# Side chain by side chain: a minibinder for a Paenibacillus dehydratase

The target is beta-hydroxyacyl-ACP dehydratase from Paenibacillus.

Target sequence: MYTYNDIINILAPHTSNILVDKILYFEHGKYIYVLKNVSISDMSFLKKDTKLYSSNLFLVIESLYQSTMLFCDLSGLSKEITNIQLGSVETTIQPGDTLCIEVKVIEKSNHLMRLEGRVMKEGQIIFNPKIAIKVN

Starting minibinder: MIKYNGDIRQIGKGKFRLDLFIENENNITVYESKIVFEDSIKPVIEEFEELLEEQIEKLEELEEE

Predicted starting complex, target first:
């Protein structure tokens, strides 16, 4: 079981604004599931008074990045991301929403590890990126 | 209703390529690509987010025509 302090300690080198609230499940070298409760302050953190969909994308990308860093750190894996295939996002996120974010290994070779991200709201995938990490 | 797709890819040491496609709810589209020189992905993500914001403004201008 991981505490919020564990999340803070791991993510502090990577961001000044921690978005991951809780680790729901973790399997070393395989996957992580995290929880994000969307708050009003998350929107003001993005600073940009942009259209709602712009704020949704920023929040989703940052939350995915932090979830990936958390997974890689806990698994003792490389954190050198070389590619992010974002995919499409067609839904709106608002304060009060709860997101479940999954990062899982789908392929690993001598030089490259591929991860799949799934950001889910109310049981629906709203963001499904592919991530490549350089393995040394 | 907004559809977007994007790619952030390292194409050399300290060099990334960004590709962004957006289609708004009126089927007006923009596509843009950018080369970014950064040592790691974090500042590149920030550049991608700036690119996204710029292209959304461009879509709004095109829709008003």
């Amino acid at each position: 079981m991981y505490t919020y302090n564990d999340i803070i300690n791991i993510l502090a080198p990577h961001t000044s604004n921690i978005l991951v609230d809780k680790i729901l499940y973790f399997e070393h070298g395989k996957y992580i599931y995290v929880l994000k409760n969307v708050s009003i302050s998350d929107m003001s953190f993005l600073k940009k008074d942009t259209k709602l969909y712009s704020s949704n994308l920023f929040l989703v990308i940052e939350s995915l990045y932090q979830s990936t860093m958390l997974f890689c750190d806990l698994s003792g894996l490389s954190k050198e991301i070389t590619n992010i295939q974002l995919g499409s996002v067609e839904t709106t996120i608002q304060p009060g929403d709860t997101l479940c974010i999954e990062v899982k290994v789908i392929e690993k070779s001598n030089h490259l590890m591929r991860l799949e991200g799934r950001v889910m709201k109310e049981g629906q995938i709203i963001f499904n990126p592919k991530i490549a990490i350089k393995v040394n | 209703m907004i559809k977007y797709n994007g790619d952030i890819r390292q194409i050399g040491k300290g060099k990334f390529r960004l590709d962004l496609f957006i289609e708004n709810e009126n089927n007006i589209t923009v596509y843009e690509s950018k080369i970014v020189f950064e040592d790691s992905i974090k500042p590149v993500i920030e550049e991608f987010e700036e690119l996204l914001e710029e292209q959304i403004e461009k879509l709004e201008e095109l829709e008003e025509e």

Every structure here is predicted, and every binding outcome is computed from those structures rather than measured.

## Asp7Thr and Arg9Asn

What happens when two charged residues on the binder's first strand become neutral? Predicted binding is essentially unchanged, and the starting design remains the parent sequence. Thr7 gives up aspartate's hydrogen bond to target Asn83 and touches target Gln85 instead. Asn9 gains a hydrogen bond to that same Asn83, so one change may offset the other.

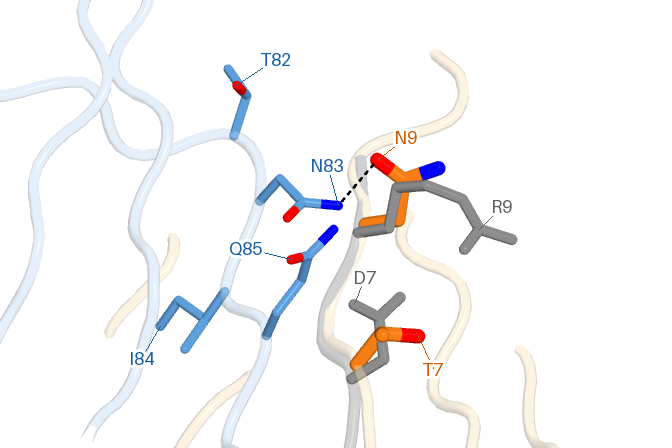
Asp7Thr and Arg9Asn near target Thr82 to Gln85, with old side chains gray, new ones orange and target residues blue. Only one of the repeated predictions is pictured each time, with dashes for its possible hydrogen bonds; only those that persist from model to model count as bonds in the text.

## Ile2Leu and Glu49His

How does the binder fare with leucine in its opening loop and histidine in its helix? Predicted binding is improved, and this mutant becomes the parent sequence. Leu2 touches target Tyr53, as isoleucine did. Binder Glu49 sat against target Phe58, close to the negative charge of target Glu62. Histidine keeps the Phe58 contact and also reaches target Ile61. Relief of charge repulsion is a plausible cause, though the two replacements are not tested separately.

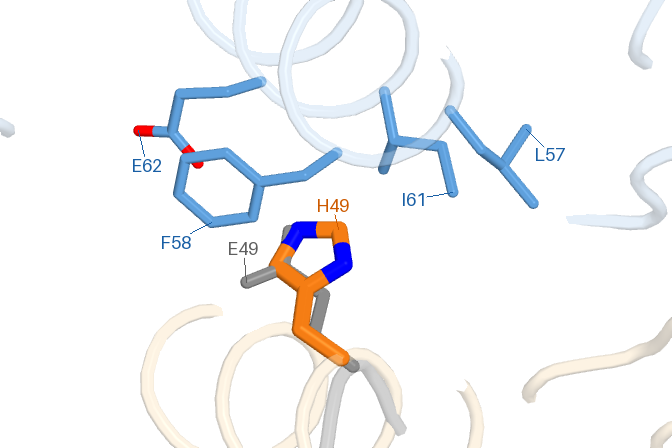
Glu49His with target Leu57, Phe58, Ile61 and Glu62.

## Met1Phe and Tyr4Phe

Do two phenylalanines suit the binder's N-terminal end? The mutant scores far below the parent sequence. In the parent, Met1 touches target Glu90, while Tyr4 lies against target Leu57 and Val89. The model cannot place the mutant reliably, so there are no new contacts to show which replacement is responsible.

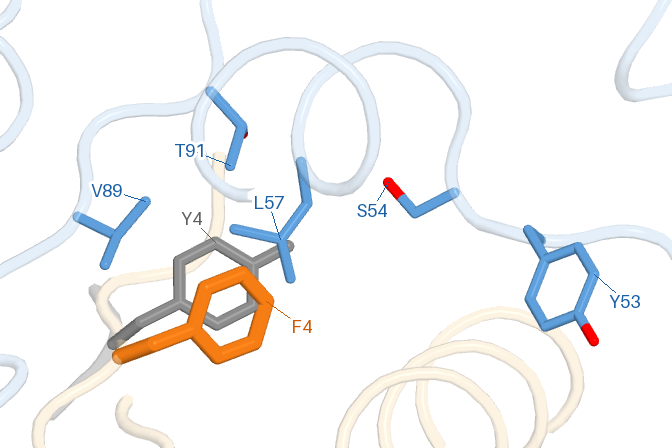
Tyr4Phe with target Tyr53, Leu57, Val89 and Thr91.

## Lys3Val and Phe16Tyr

What about valine on the first strand and tyrosine on the second? Predicted affinity falls. Val3 still touches target Glu90, and position 16 stays at the fringe of the interface, near target Ile81. Target Ile84 loses contact with binder Ile41 and gains it with binder Ile8. These small shifts do not clearly explain the decline.

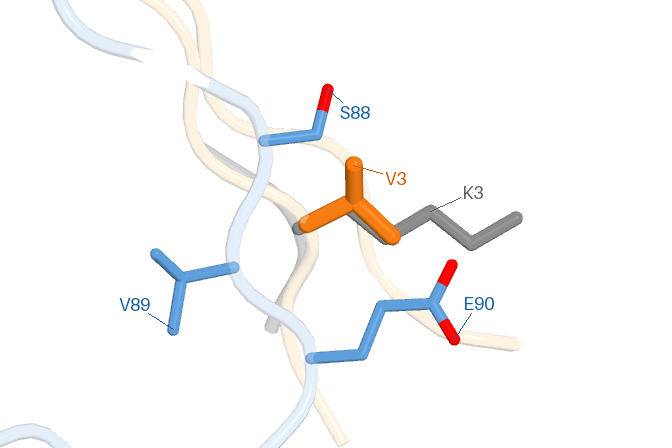
Lys3Val beside target Ser88, Val89 and Glu90.

## Arg9Tyr and Gln10Ile

Can this polar pair on the first strand become more hydrophobic? Predicted binding is sharply reduced. The parent's Gln10 makes a backbone hydrogen bond with target Thr82, while Arg9 only brushes the target. The mutant has no dependable docked arrangement, so disturbed strand pairing is only a guess.

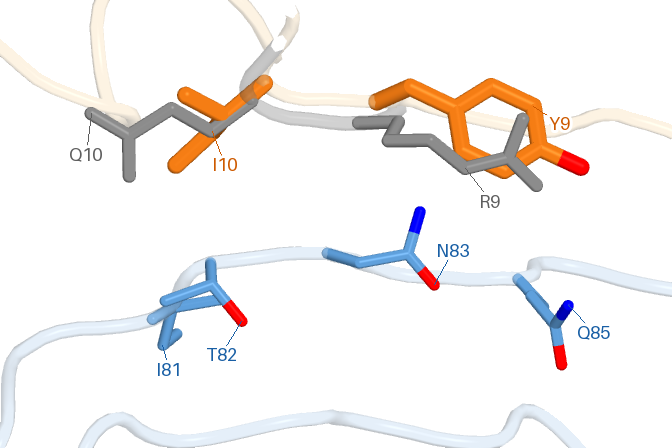
Arg9Tyr and Gln10Ile with target Ile81, Thr82, Asn83 and Gln85.

## Leu2Asp and Gln10Glu

What do two added negative charges do? The pair is predicted to be harmful. Asp2 loses leucine's contact with target Tyr53, and binder Tyr4 no longer rests against target Val89. Glu10 keeps the backbone bond to target Thr82 but brings its charge close to target Glu80. Lost packing and repulsion may both contribute.

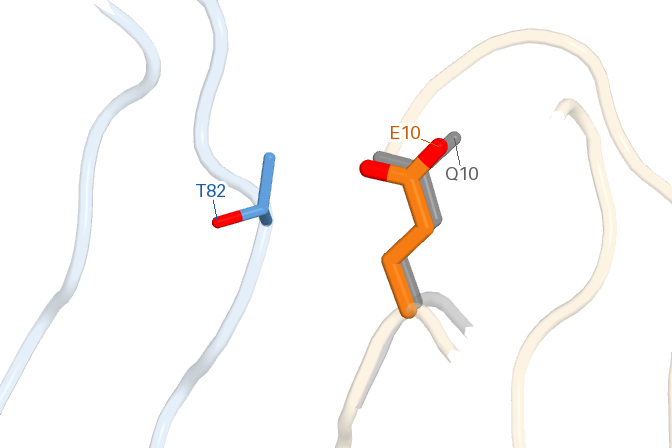
Gln10Glu beside target Thr82.

## Asp7Glu and Leu52Thr

How does a longer acid on the strand combine with a smaller residue on the helix? Predicted affinity rises, and both replacements join the parent sequence. Glu7 keeps the hydrogen bond to target Asn83 and, with its extra methylene, lies against both Asn83 and Gln85 of the target. Thr52 largely gives up leucine's contact with target Leu57, while neighboring binder Glu53 gains a hydrogen bond to target Ser54. Either change could account for the gain, which comes despite a lost hydrogen bond between binder Ile8's backbone and target Asn83.

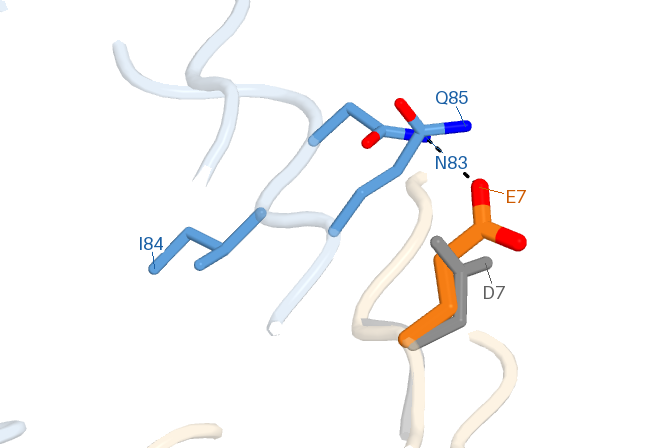
Asp7Glu with target Asn83, Ile84 and Gln85.

## Ile11Val and Lys42His

Does it matter if a strand isoleucine shrinks and a helix lysine becomes histidine? The pair is predicted to be harmless, but brings no clear gain and is not kept. Position 11 has no lasting target contact either way. Lys42 formed a salt bridge with target Glu62, whereas His42 hydrogen bonds to Glu62 and to the backbone of target His14, still touching target Tyr65. The new bonds may compensate for the salt bridge.

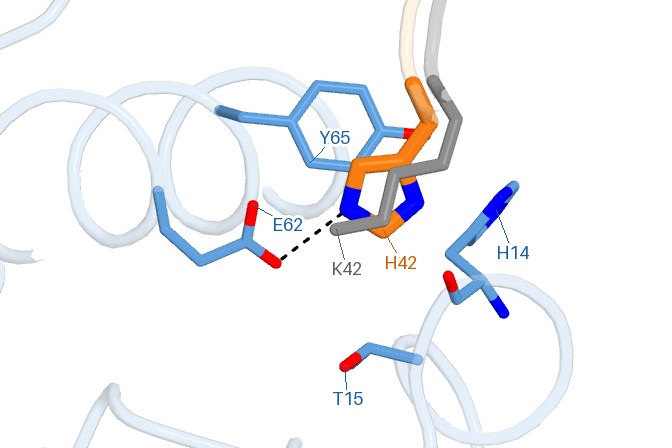
Lys42His among target His14, Thr15, Glu62 and Tyr65.

## Leu2Ala and Ile41Leu

What follows from trimming the loop leucine and swapping a helix isoleucine for its isomer? By the model, this mutant is far less likely to bind. Position 2 now only grazes the target, as either leucine or alanine. Leu41 keeps contact with target Ile81 but trades target Ile84 for Tyr65, and binder Ile45 also loses Ile84. The branching of isoleucine may fit this hydrophobic patch better.

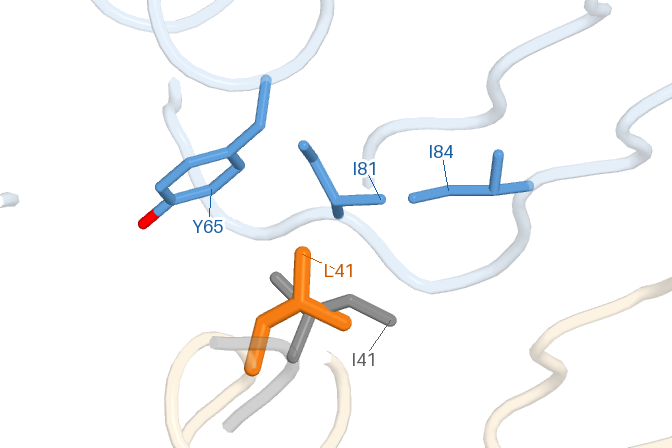
Ile41Leu with target Tyr65, Ile81 and Ile84.

## Ile41Arg and Lys42Trp

Is there room for two large residues side by side on the helix? Predicted affinity falls steeply, and the model finds no convincing complex. Arginine would put a charge where Ile41 meets target Ile81 and Ile84, and tryptophan cannot reproduce the salt bridge from Lys42 to target Glu62. Either could be costly.

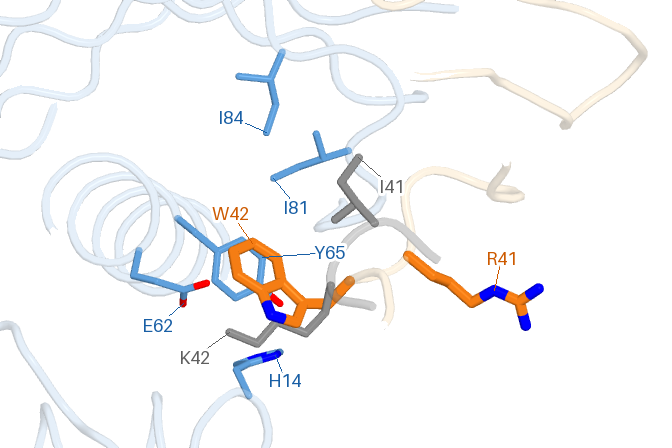
Ile41Arg and Lys42Trp laid onto the parent's pose, with target His14, Glu62, Tyr65, Ile81 and Ile84.

## Tyr4Gln and Glu53Arg

What if the strand loses an aromatic ring and a helix charge is reversed? This mutant scores below the parent sequence. Gln4 retains the backbone bond to target Val89 and touches target Ser55 and Leu57, but lacks tyrosine's packing against Val89. Arg53 loses glutamate's hydrogen bonds to target Ser54 and its contact with target Tyr53. Both losses are plausible causes.

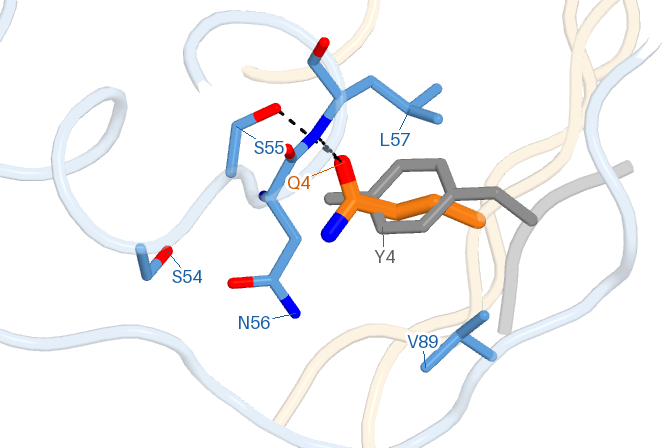
Tyr4Gln with target Ser54 to Leu57 and Val89.

## Leu2Ile and Thr52Leu

What happens when two positions return to their starting residues? Predicted binding is reduced. Ile2 regains contact with target Tyr53, and binder Leu52 with target Leu57, but binder Glu53 loses a hydrogen bond to target Ser54. Extra hydrophobic contact is evidently no guarantee, and at least one of the binder's Leu2 and Thr52 appears useful.

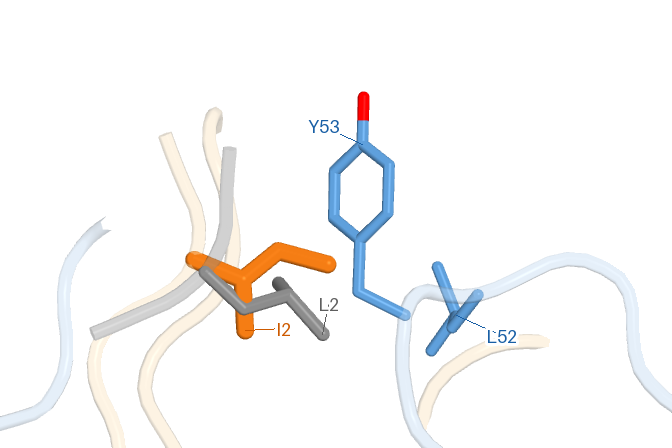
Leu2Ile beside target Leu52 and Tyr53.

## Gln10Leu and Ile56Ser

How does the model treat a greasier strand and a more polar helix? It finds the mutant less likely to bind. Leu10 preserves both the backbone bond and the packing with target Thr82. Ser56 loses only isoleucine's faint contact with target Ser54 and Ser55. The contacts leave this result largely unexplained.

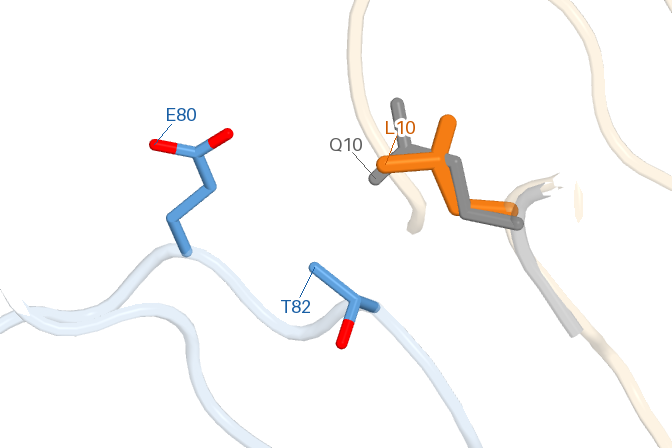
Gln10Leu with target Glu80 and Thr82.

## Gly6Tyr and Ile8Trp

Can the middle of the first strand carry two aromatic rings? The pair is predicted to be very harmful. In the parent, Gly6 and Ile8 make backbone hydrogen bonds with target Leu86 and Ile84, respectively. No trustworthy placement emerges for the mutant, perhaps because the bulky rings keep the two backbones apart.

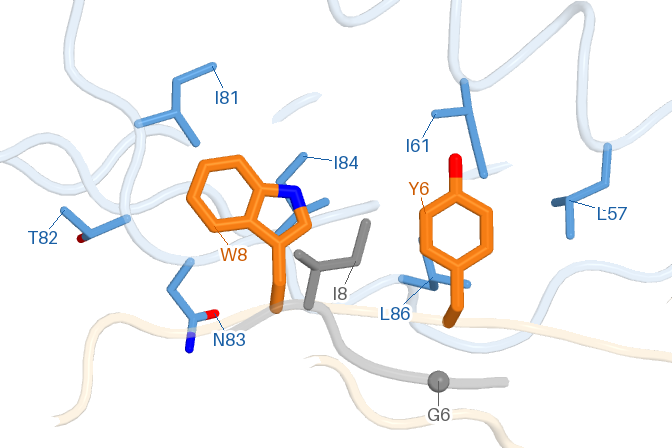
Gly6Tyr and Ile8Trp laid onto the parent's pose, with target Leu57, Ile61, Ile84 and Leu86.

## Tyr4Phe and Ile45Leu

What comes of removing a strand hydroxyl and shifting a branch on the helix? Predicted binding is about unchanged, so the parent sequence stays. Phe4 keeps tyrosine's contacts and adds target Tyr53 and Thr91. Leu45 holds target Tyr65 but loses target Ile84, and binder Glu53 drops a hydrogen bond to target Ser54, so gains and losses may balance. Because Phe4 is tolerated here, the earlier drop with Met1Phe and Tyr4Phe more likely reflects Phe1 or that combination.

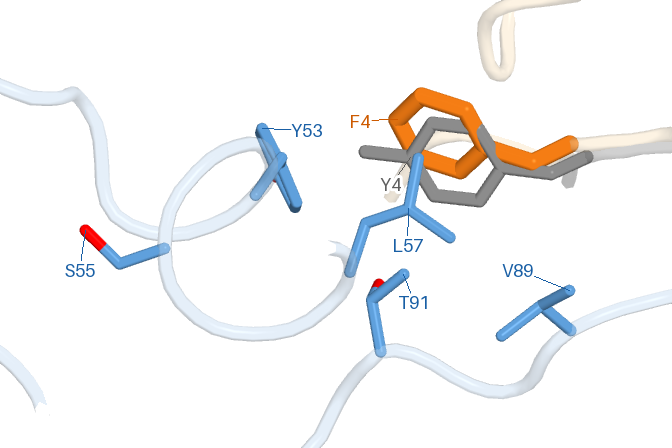
Tyr4Phe among target Tyr53, Ser55, Leu57, Val89 and Thr91.

## Glu7Tyr and Ile41Leu

How does Leu41 fare alongside a tyrosine on the strand? The mutant scores far below the parent sequence. Tyr7 still hydrogen bonds to target Asn83 and touches target Ile84 and Gln85. Once again, Leu41 trades target Ile84 for Tyr65, and binder Ile45 loses Ile84 too. Two large drops with the same rearrangement cast suspicion on Ile41Leu, although neither isolates it.

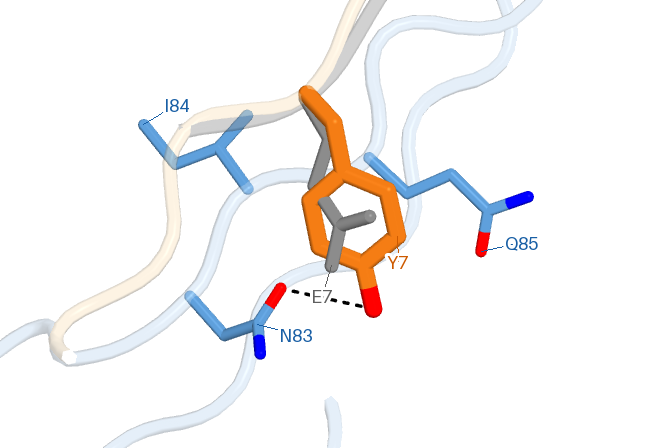
Glu7Tyr with target Asn83, Ile84 and Gln85.

## Phe16Ile and His49Tyr

What if the second strand loses a ring while the helix gets a larger one? Predicted binding is greatly reduced. Ile16 loses a marginal contact with the target. In the parent, His49 touches target Tyr53, Phe58 and Ile61 and hydrogen bonds to target Glu62, while Tyr49 keeps only Phe58. Binder Ile45 and Phe48 also lose target Ile84 and Ile61, respectively, suggesting that tyrosine is too large to let the helix settle.

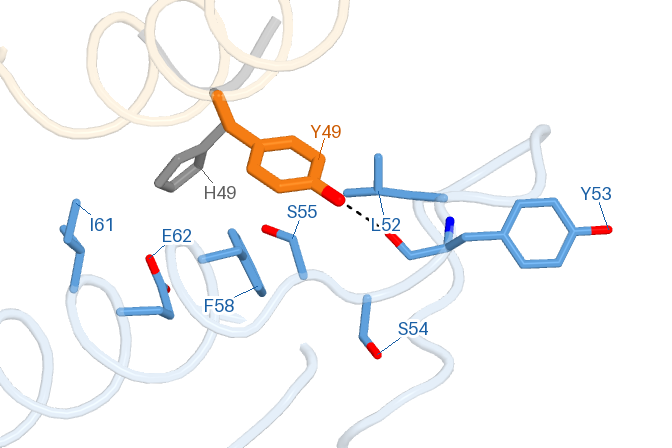
His49Tyr with target Tyr53, Phe58, Ile61 and Glu62.

## The resulting design

The best design carries Ile2Leu, Asp7Glu, Glu49His and Leu52Thr. It scores far above the starting sequence, and its interface is predicted with confidence.

Final sequence: MLKYNGEIRQIGKGKFRLDLFIENENNITVYESKIVFEDSIKPVIEEFHELTEEQIEKLEELEEE

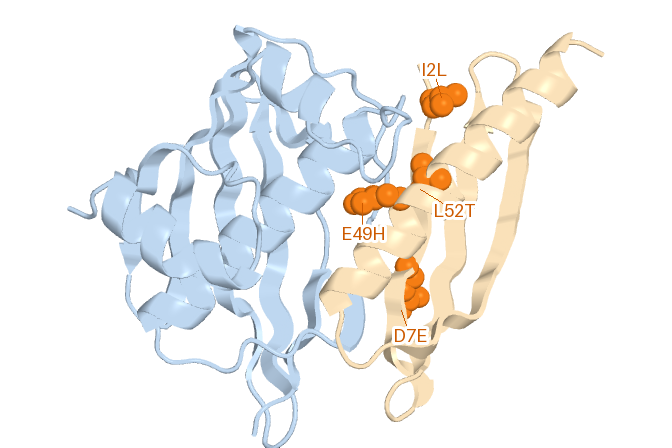
The whole complex, with the target pale blue, the binder pale orange and side chains that differ from the start as orange spheres.

## What this target wants from a binder

The predictions favor a binder strand that pairs with the target's backbone, linking binder positions 4, 6, 8 and 10 to target Val89, Leu86, Ile84 and Thr82. The favored designs have an aromatic ring at position 4, glycine at 6, isoleucine at 8 and glutamine at 10. Glutamate at 7 reaches both Asn83 and Gln85 on the target.

On the helix, the model favors a hydrophobic face of Ile41, Ile45 and Phe48 over target Ile61, Tyr65, Ile81, Ile84 and Leu86. Position 41 seems particular about isoleucine, while 45 can accept leucine, at least alongside Phe4. Target Glu62 is well served by lysine or histidine at binder position 42 and histidine at 49. Farther along, the best design pairs a small Thr52 with Glu53, which hydrogen bonds to target Ser54.

The predictions argue against acids near target Glu62 or Glu80, bulky rings at binder positions 6 and 8, tyrosine at 49, and leucine or arginine at 41. Since every mutant carries two replacements, these preferences for individual positions remain inferences.